The target is a bacterial DUF5615 domain-containing protein.

Target sequence: MGRRRYLIDENTTPALGDQLRRRRPALEVVSVGDETAPPKGTCDPDILLWIETHGFTLVTRNRKSMPDHLHRHLGTGHHIPGILTVRPKAPLRGIVEDLLLIWELADANDYRDQIIHIPL

Starting minibinder sequence: KDPLYVEARKWFRKIDAKFDDMDILKVALPLAIASNQLVVAGQKGDEKKKAYFRSELRKLIKFLKKLNNKDEDIKNFIKAVKKIIKKYS

Backbone model:
Amino acid sequence: MGRRRYLIDENTTPALGDQLRRRRPALEVVSVGDETAPPKGTCDPDILLWIETHGFTLVTRNRKSMPDHLHRHLGTGHHIPGILTVRPKAPLRGIVEDLLLIWELADANDYRDQIIHIPL
Amino acid sequence: KDPLYVEARKWFRKIDAKFDDMDILKVALPLAIASNQLVVAGQKGDEKKKAYFRSELRKLIKFLKKLNNKDEDIKNFIKAVKKIIKKYS
């Protein structure tokens, strides 16, 4: 069973991915706009299709519209590995710590089709 | 935020800071996550998700007790999660 992989949306600081890789070099993380990730400006429904296809957990600041997008995605017979929504004004350190905690402790298939707010 | 979840989160953080034991943490983390999911389901009135997360929390409490039923922070975490289960029955 593979380790959890993170996709960071374009509105989240690039420093997040850098800190995750520094703390855990084996941790796979890409950001929207990277060569191997969706291009910047990709709409949320297409982001959900992409993470489903490639086996990524989405890290996003979009708490308001993402539940509706997920509901529609699931309603058409699709699934996702998971979505982690970043709480407003959360300090970067807290976000990094909980992403590492989830990466270390949760199976990659845990939280399928769920939205979880981080920091916990 | 639901104050019962804030209390449960406090005890989860104490367990995370105290224990390096991956077996304990692998149960405590999903307990914290499922506690918040039960609160969210309760606030939405989603009876199917409420029942699902109550059942998950009860199973995870049982596992955590098997790993350590004497530590005061673990006991307090379990008590806090049980209050959430009761509130969203």

All structures and binding effects described here are computed predictions, not experimental measurements.

The first candidate carries the binder mutation D16→V, and its predicted interface is far better than that of the starting sequence. On helix 1, aspartate only grazes target L101, whereas valine packs against it. The gain plausibly comes from replacing a short, charged side chain with a neutral one that can rest against leucine. This candidate becomes the parent sequence, on which further mutations are made.

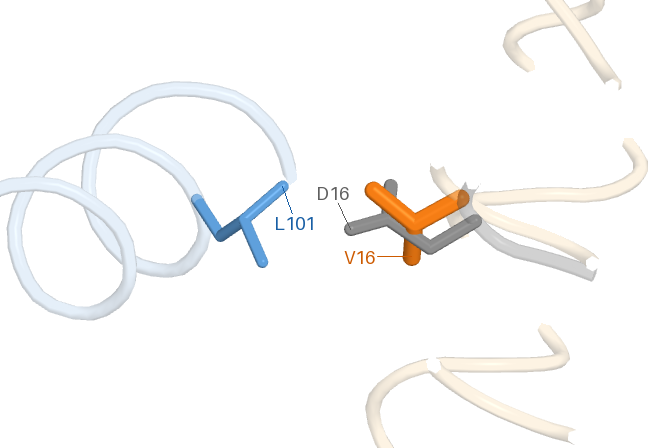
D16→V beside target L101, with the old side chain in gray, the new one in orange and the target in blue. These views use one predicted model apiece and draw its polar contacts as dashes; a bond that most other predictions lack is treated as absent in the text.

With K26→I applied on helix 2, predicted binding is sharply reduced. Lysine lies against target L105, while isoleucine hardly reaches it. The long, flexible lysine stem may fit here in a way that a shorter, branched side chain cannot.

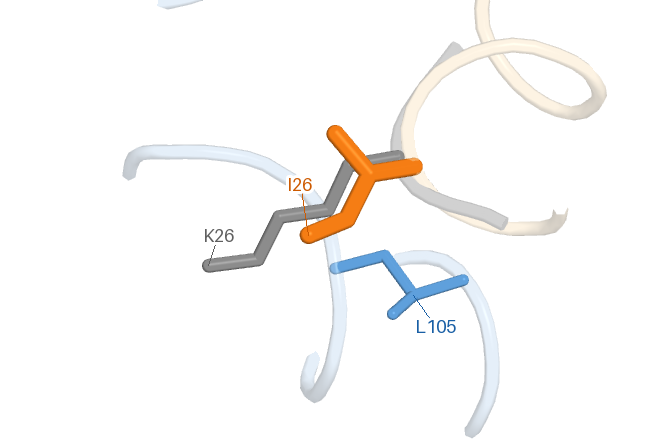
K26→I beside target L105.

The next candidate pairs K26→V with I33→W, and the prediction is much weaker binding. In the parent sequence, K26 meets target L105 and I33 sits among target Y111, I116 and L120. The candidate cannot be placed reliably on the target. Tryptophan may be too large for its site, but this pair does not separate the two effects.

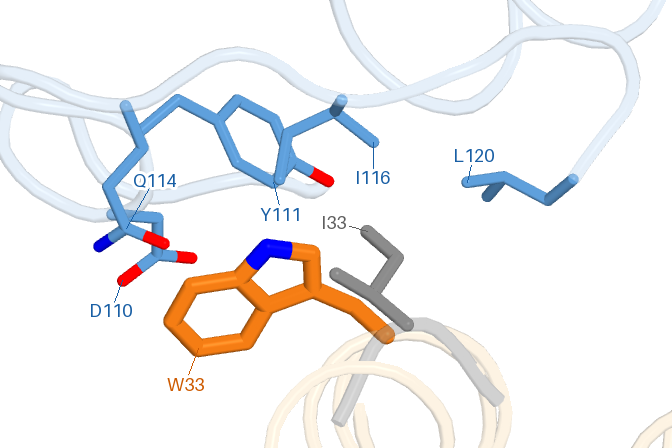
I33→W among target D110, Y111, Q114, I116 and L120.

If K26→V is applied alone, binding is expected to fall steeply. Like isoleucine, valine keeps little contact with target L105. Binder L29 picks up target L101, while binder Y5 loses target L120. Valine is thus harmful even without W33, and K26 stays.

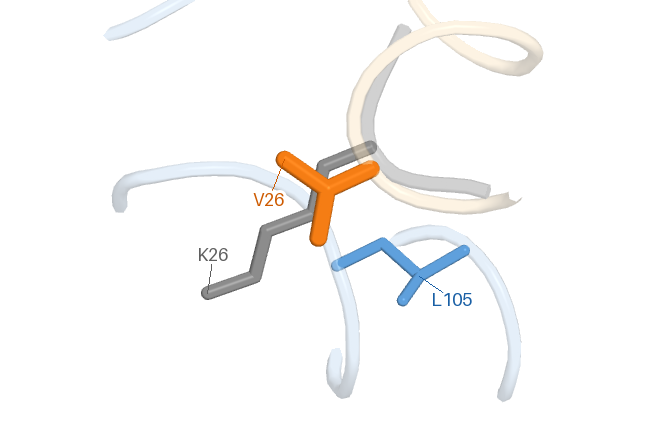
K26→V beside target L105.

When K1→M is applied, modelled binding strengthens. Lysine in the binder's N-terminal loop has no lasting contact, whereas methionine rests against target R87, and binder R9 gains a hydrogen bond to the backbone of target L120. A neutral, flexible side chain probably approaches arginine more easily than another positive charge does. M1 joins V16 in the parent sequence.

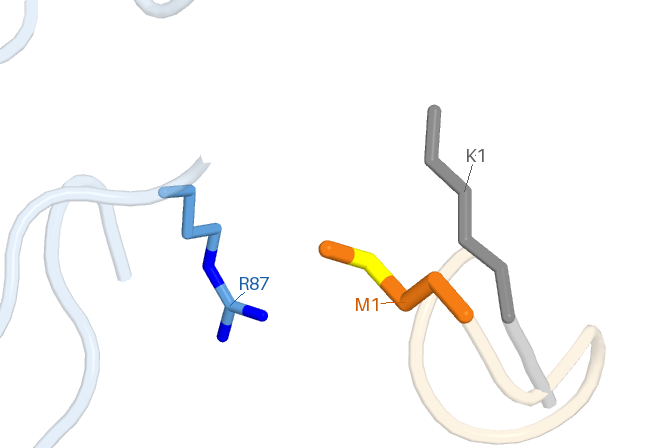
K1→M beside target R87.

The predicted interface for L29→Y is far worse than that of the parent sequence. Leucine on helix 2 fits against target I102 and L105, and with tyrosine no dependable binding arrangement emerges. A large, rigid ring may crowd this aliphatic patch.

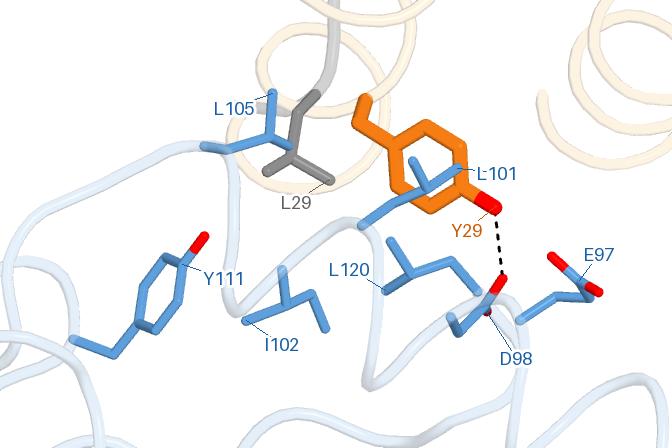
L29→Y with target E97, D98, L101, I102, L105, Y111 and L120.

With L29→F applied, binding is also expected to be greatly reduced. Leucine's fit against target I102 and L105 again gives way to an uncertain placement. Phenylalanine lacks tyrosine's hydroxyl, so ring size or shape is the likelier problem, and L29 is retained.

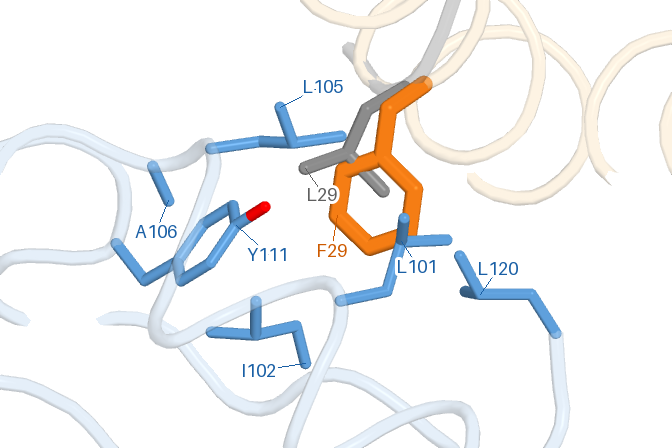
L29→F with target L101, I102, L105, A106, Y111 and L120.

For R9→I together with N36→F, the prediction is essentially unchanged binding. On helix 1, isoleucine keeps arginine's packing against target L120 but gives up the hydrogen bond to its backbone. On helix 2, phenylalanine lies against target R87 and H117, which asparagine only brushes. A loss and a gain may cancel, or both may be minor. The pair is not carried forward.

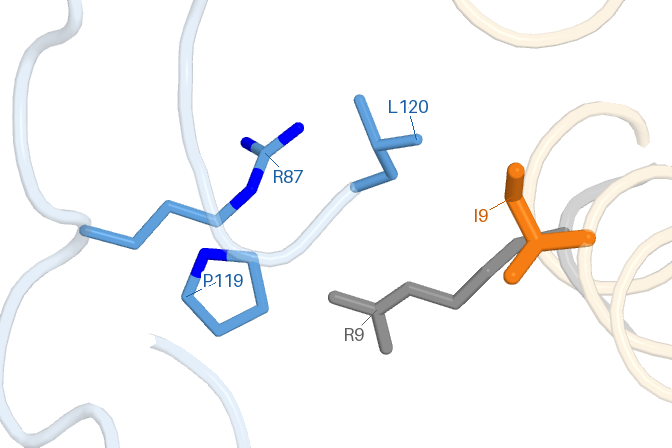
R9→I near target R87, P119 and L120.

If V40→S is applied on helix 2, predicted binding stays about level. Valine makes marginal contact with target H117, and serine has no consistent partner, suggesting that this peripheral position contributes little. The parent sequence keeps V40.

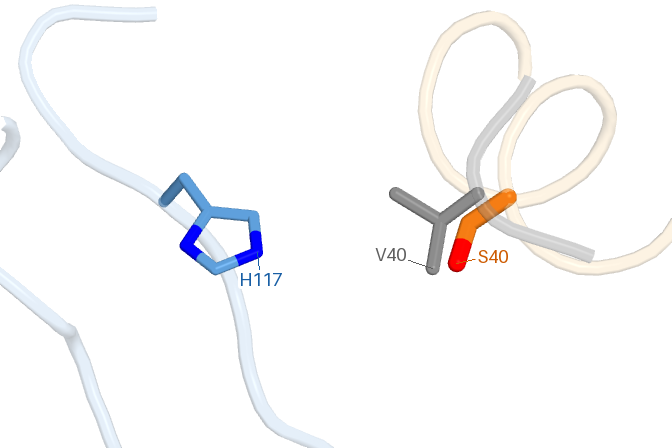
V40→S near target H117.

When I33→L is applied, modelled binding weakens greatly. Leucine still meets target Y111 and L120 but loses target I116, and binder R9 loses its hydrogen bond to the L120 backbone. New contacts from binder L29 to target L101 and from binder Q37 to target I116 do not compensate. Since the two side chains are isomers, this site appears sensitive to shape, and I33 stays.

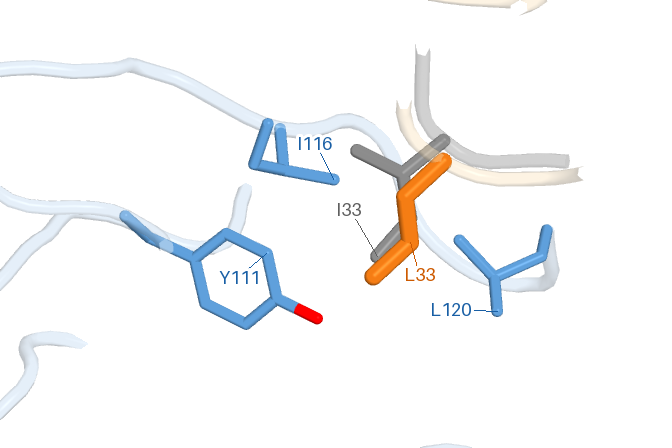
I33→L among target Y111, I116 and L120.

The interface for K26→W is predicted to be much poorer than that of the parent sequence. Tryptophan lies against target L105 as lysine does, and binder L29 adds target L101, so the contacts do not explain the loss. Isoleucine, valine and tryptophan all sacrifice lysine's charge and flexibility, either of which may matter here.

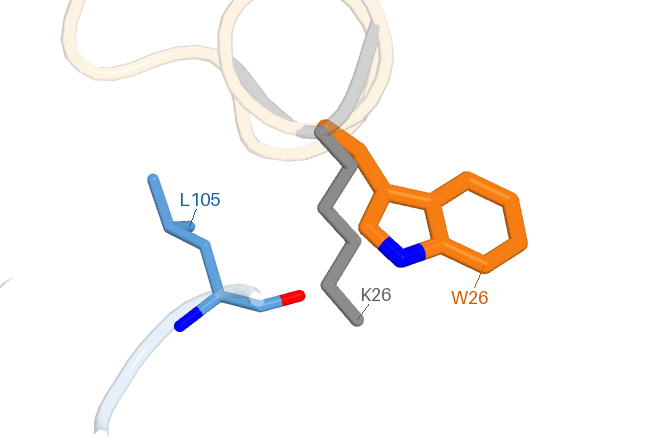
K26→W beside target L105.

With V16→Q applied, predicted binding is roughly maintained. Glutamine preserves the packing against target L101, which binder L29 also reaches, while binder R13 loses its hydrogen bond to the backbone of target L120. Position 16 therefore seems to accept a neutral polar residue, and aspartate's drawback may be its charge or poor packing. V16 remains in the parent sequence.

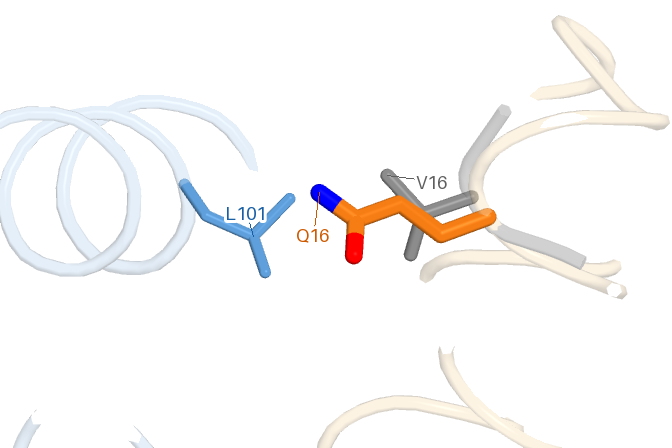
V16→Q beside target L101.

Another candidate combines R9→P with P30→E, and the prediction is a large loss of binding. Proline at position 9 gives up both packing and hydrogen bonding with target L120 and may distort helix 1. On helix 2, P30 only skims target Y111, whereas glutamate brings a negative charge near target D110. Contacts also shift elsewhere: binder M1, Y5 and K26 lose their usual partners, while binder D2, Y5 and A8 meet target R63, P88 and L120, respectively. Either mutation could be responsible, and neither is kept.

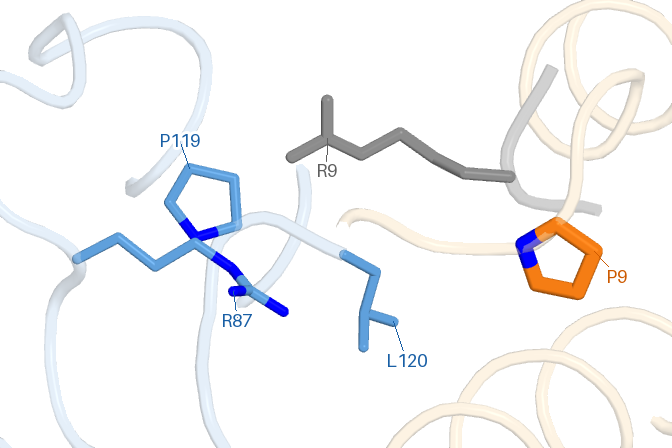
R9→P near target R87, P119 and L120.

If Y5→F and F12→A are applied on helix 1, binding is expected to drop sharply. In the parent sequence, both rings contact target L120, and F12 also covers target L101. The candidate has no trustworthy bound structure. Removing the F12 ring could leave a hydrophobic gap, though loss of the Y5 hydroxyl cannot be ruled out as a cause.

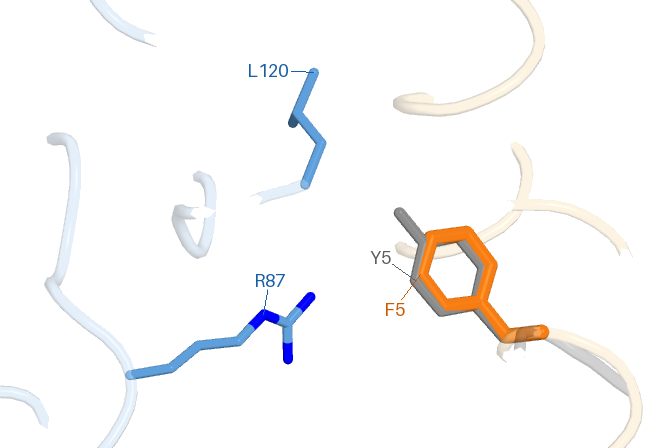
Y5→F near target R87 and L120, with the candidate overlaid on the pose of the parent sequence.

When R9→I and N36→Q are applied, modelled binding strengthens. Isoleucine again keeps the packing against target L120 without arginine's hydrogen bond. Glutamine, one methylene longer than asparagine, turns a glancing contact with target H117 into packing and a hydrogen bond to its backbone. The gain comes despite lost hydrogen bonds from binder R13 to target L120 and from binder Q37 to target Q114. This candidate differs from the earlier I9 candidate only at position 36, so glutamine is favored over phenylalanine there, while the effect of I9 alone remains unknown. Both mutations enter the parent sequence.

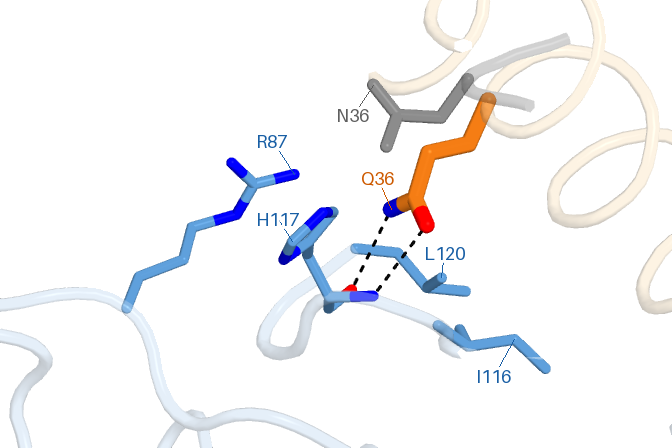
N36→Q with target R87, I116, H117 and L120.

The predicted interface for Q36→Y is worse than that of the parent sequence. Tyrosine contacts target H117 and R87 and hydrogen bonds to the latter, and binder R13 regains its bond to target L120. However, the bond to the target H117 backbone disappears, and it may be worth more than added aromatic contact. Q36 stays.

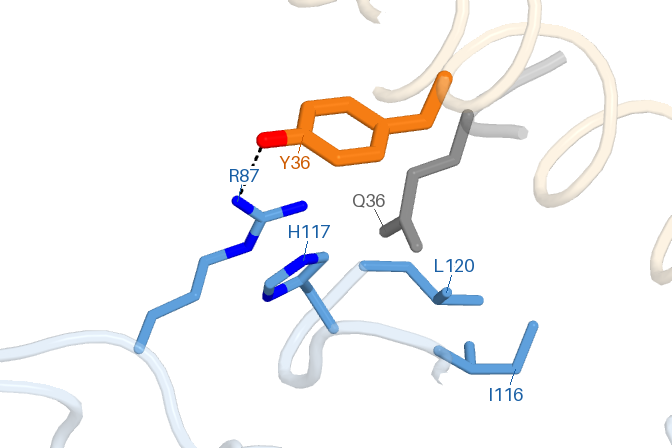
Q36→Y with target R87, I116, H117 and L120.

With M22→K applied on helix 2, binding is expected to hold about steady. Methionine's packing against target L105 is exchanged for a salt bridge to target E104, apparently an even trade. The parent sequence keeps M22.

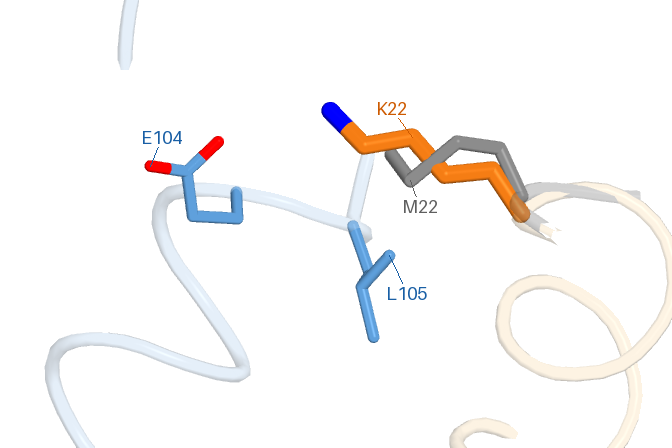
M22→K beside target E104 and L105.

For N69→D, the prediction is no appreciable change in binding. Neither side chain engages the target from this binder loop, which probably explains why the added charge matters little. The mutation is not adopted.

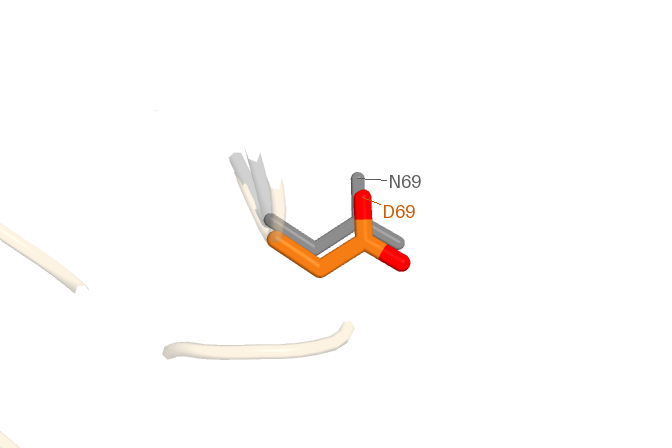
N69→D, with no target residue near enough to be drawn.

If F12→W and R13→T are applied on helix 1, predicted binding goes down steeply. In the parent sequence, F12 rests on target L101 and L120, and R13 forms a salt bridge with target D98. The candidate's position on the target is uncertain. Crowding by tryptophan, loss of the charge pair, or both could account for this, and neither mutation is kept.

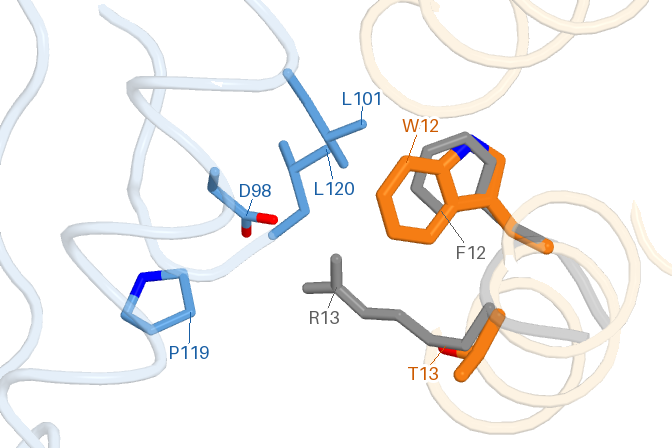
F12→W and R13→T near target D98, L101, P119 and L120, with the candidate overlaid on the pose of the parent sequence.

The best candidate overall carries K1→M, R9→I, D16→V and N36→Q. Its interface is modelled with confidence, and its predicted binding is far better than that of the starting sequence.

Final sequence: MDPLYVEAIKWFRKIVAKFDDMDILKVALPLAIASQQLVVAGQKGDEKKKAYFRSELRKLIKFLKKLNNKDEDIKNFIKAVKKIIKKYS

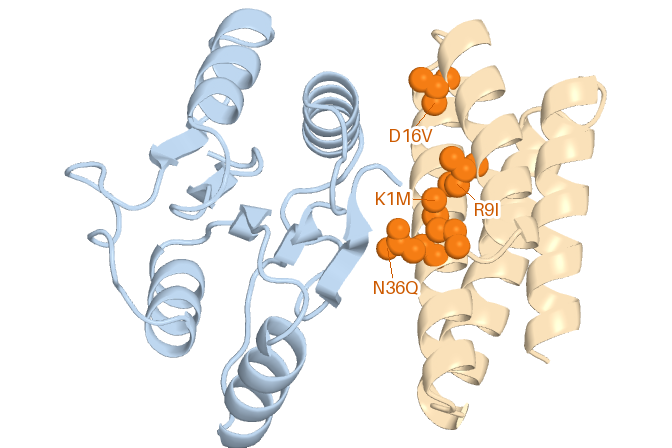
The final complex, with the target in pale blue, the binder in pale orange and the side chains that differ from the start as orange spheres.

The predictions favor a binder whose two contacting helices closely fit the hydrophobic surface formed by target L101, I102, L105, Y111, I116 and L120. On binder helix 2, that means leucine at 29, isoleucine at 33 and lysine at 26, with L25 also resting on target L105. On helix 1, the best candidate covers target L101 and L120 with Y5, I9, F12 and a neutral residue at 16, where valine and glutamine serve about equally.

Around this core, the predictions favor methionine at binder position 1 against target R87 and glutamine at 36 reaching the backbone of target H117. Binder R13 pairs with target D98, and binder Q37 bonds to the backbone of target I115, although neither is tested alone. Binder positions 22, 40 and 69 tolerate the substitutions tried.

The binder changes to avoid are aromatic rings at 29, leucine at 33, branched or bulky hydrophobic residues at 26, aspartate at 16 and tyrosine in place of Q36. The pairs R9→P with P30→E, Y5→F with F12→A, and F12→W with R13→T are also strongly disfavored, with the blame within each unresolved. Across these candidates, predicted binding seems to depend more on side-chain shape and a well-placed hydrogen bond than on added hydrophobic bulk.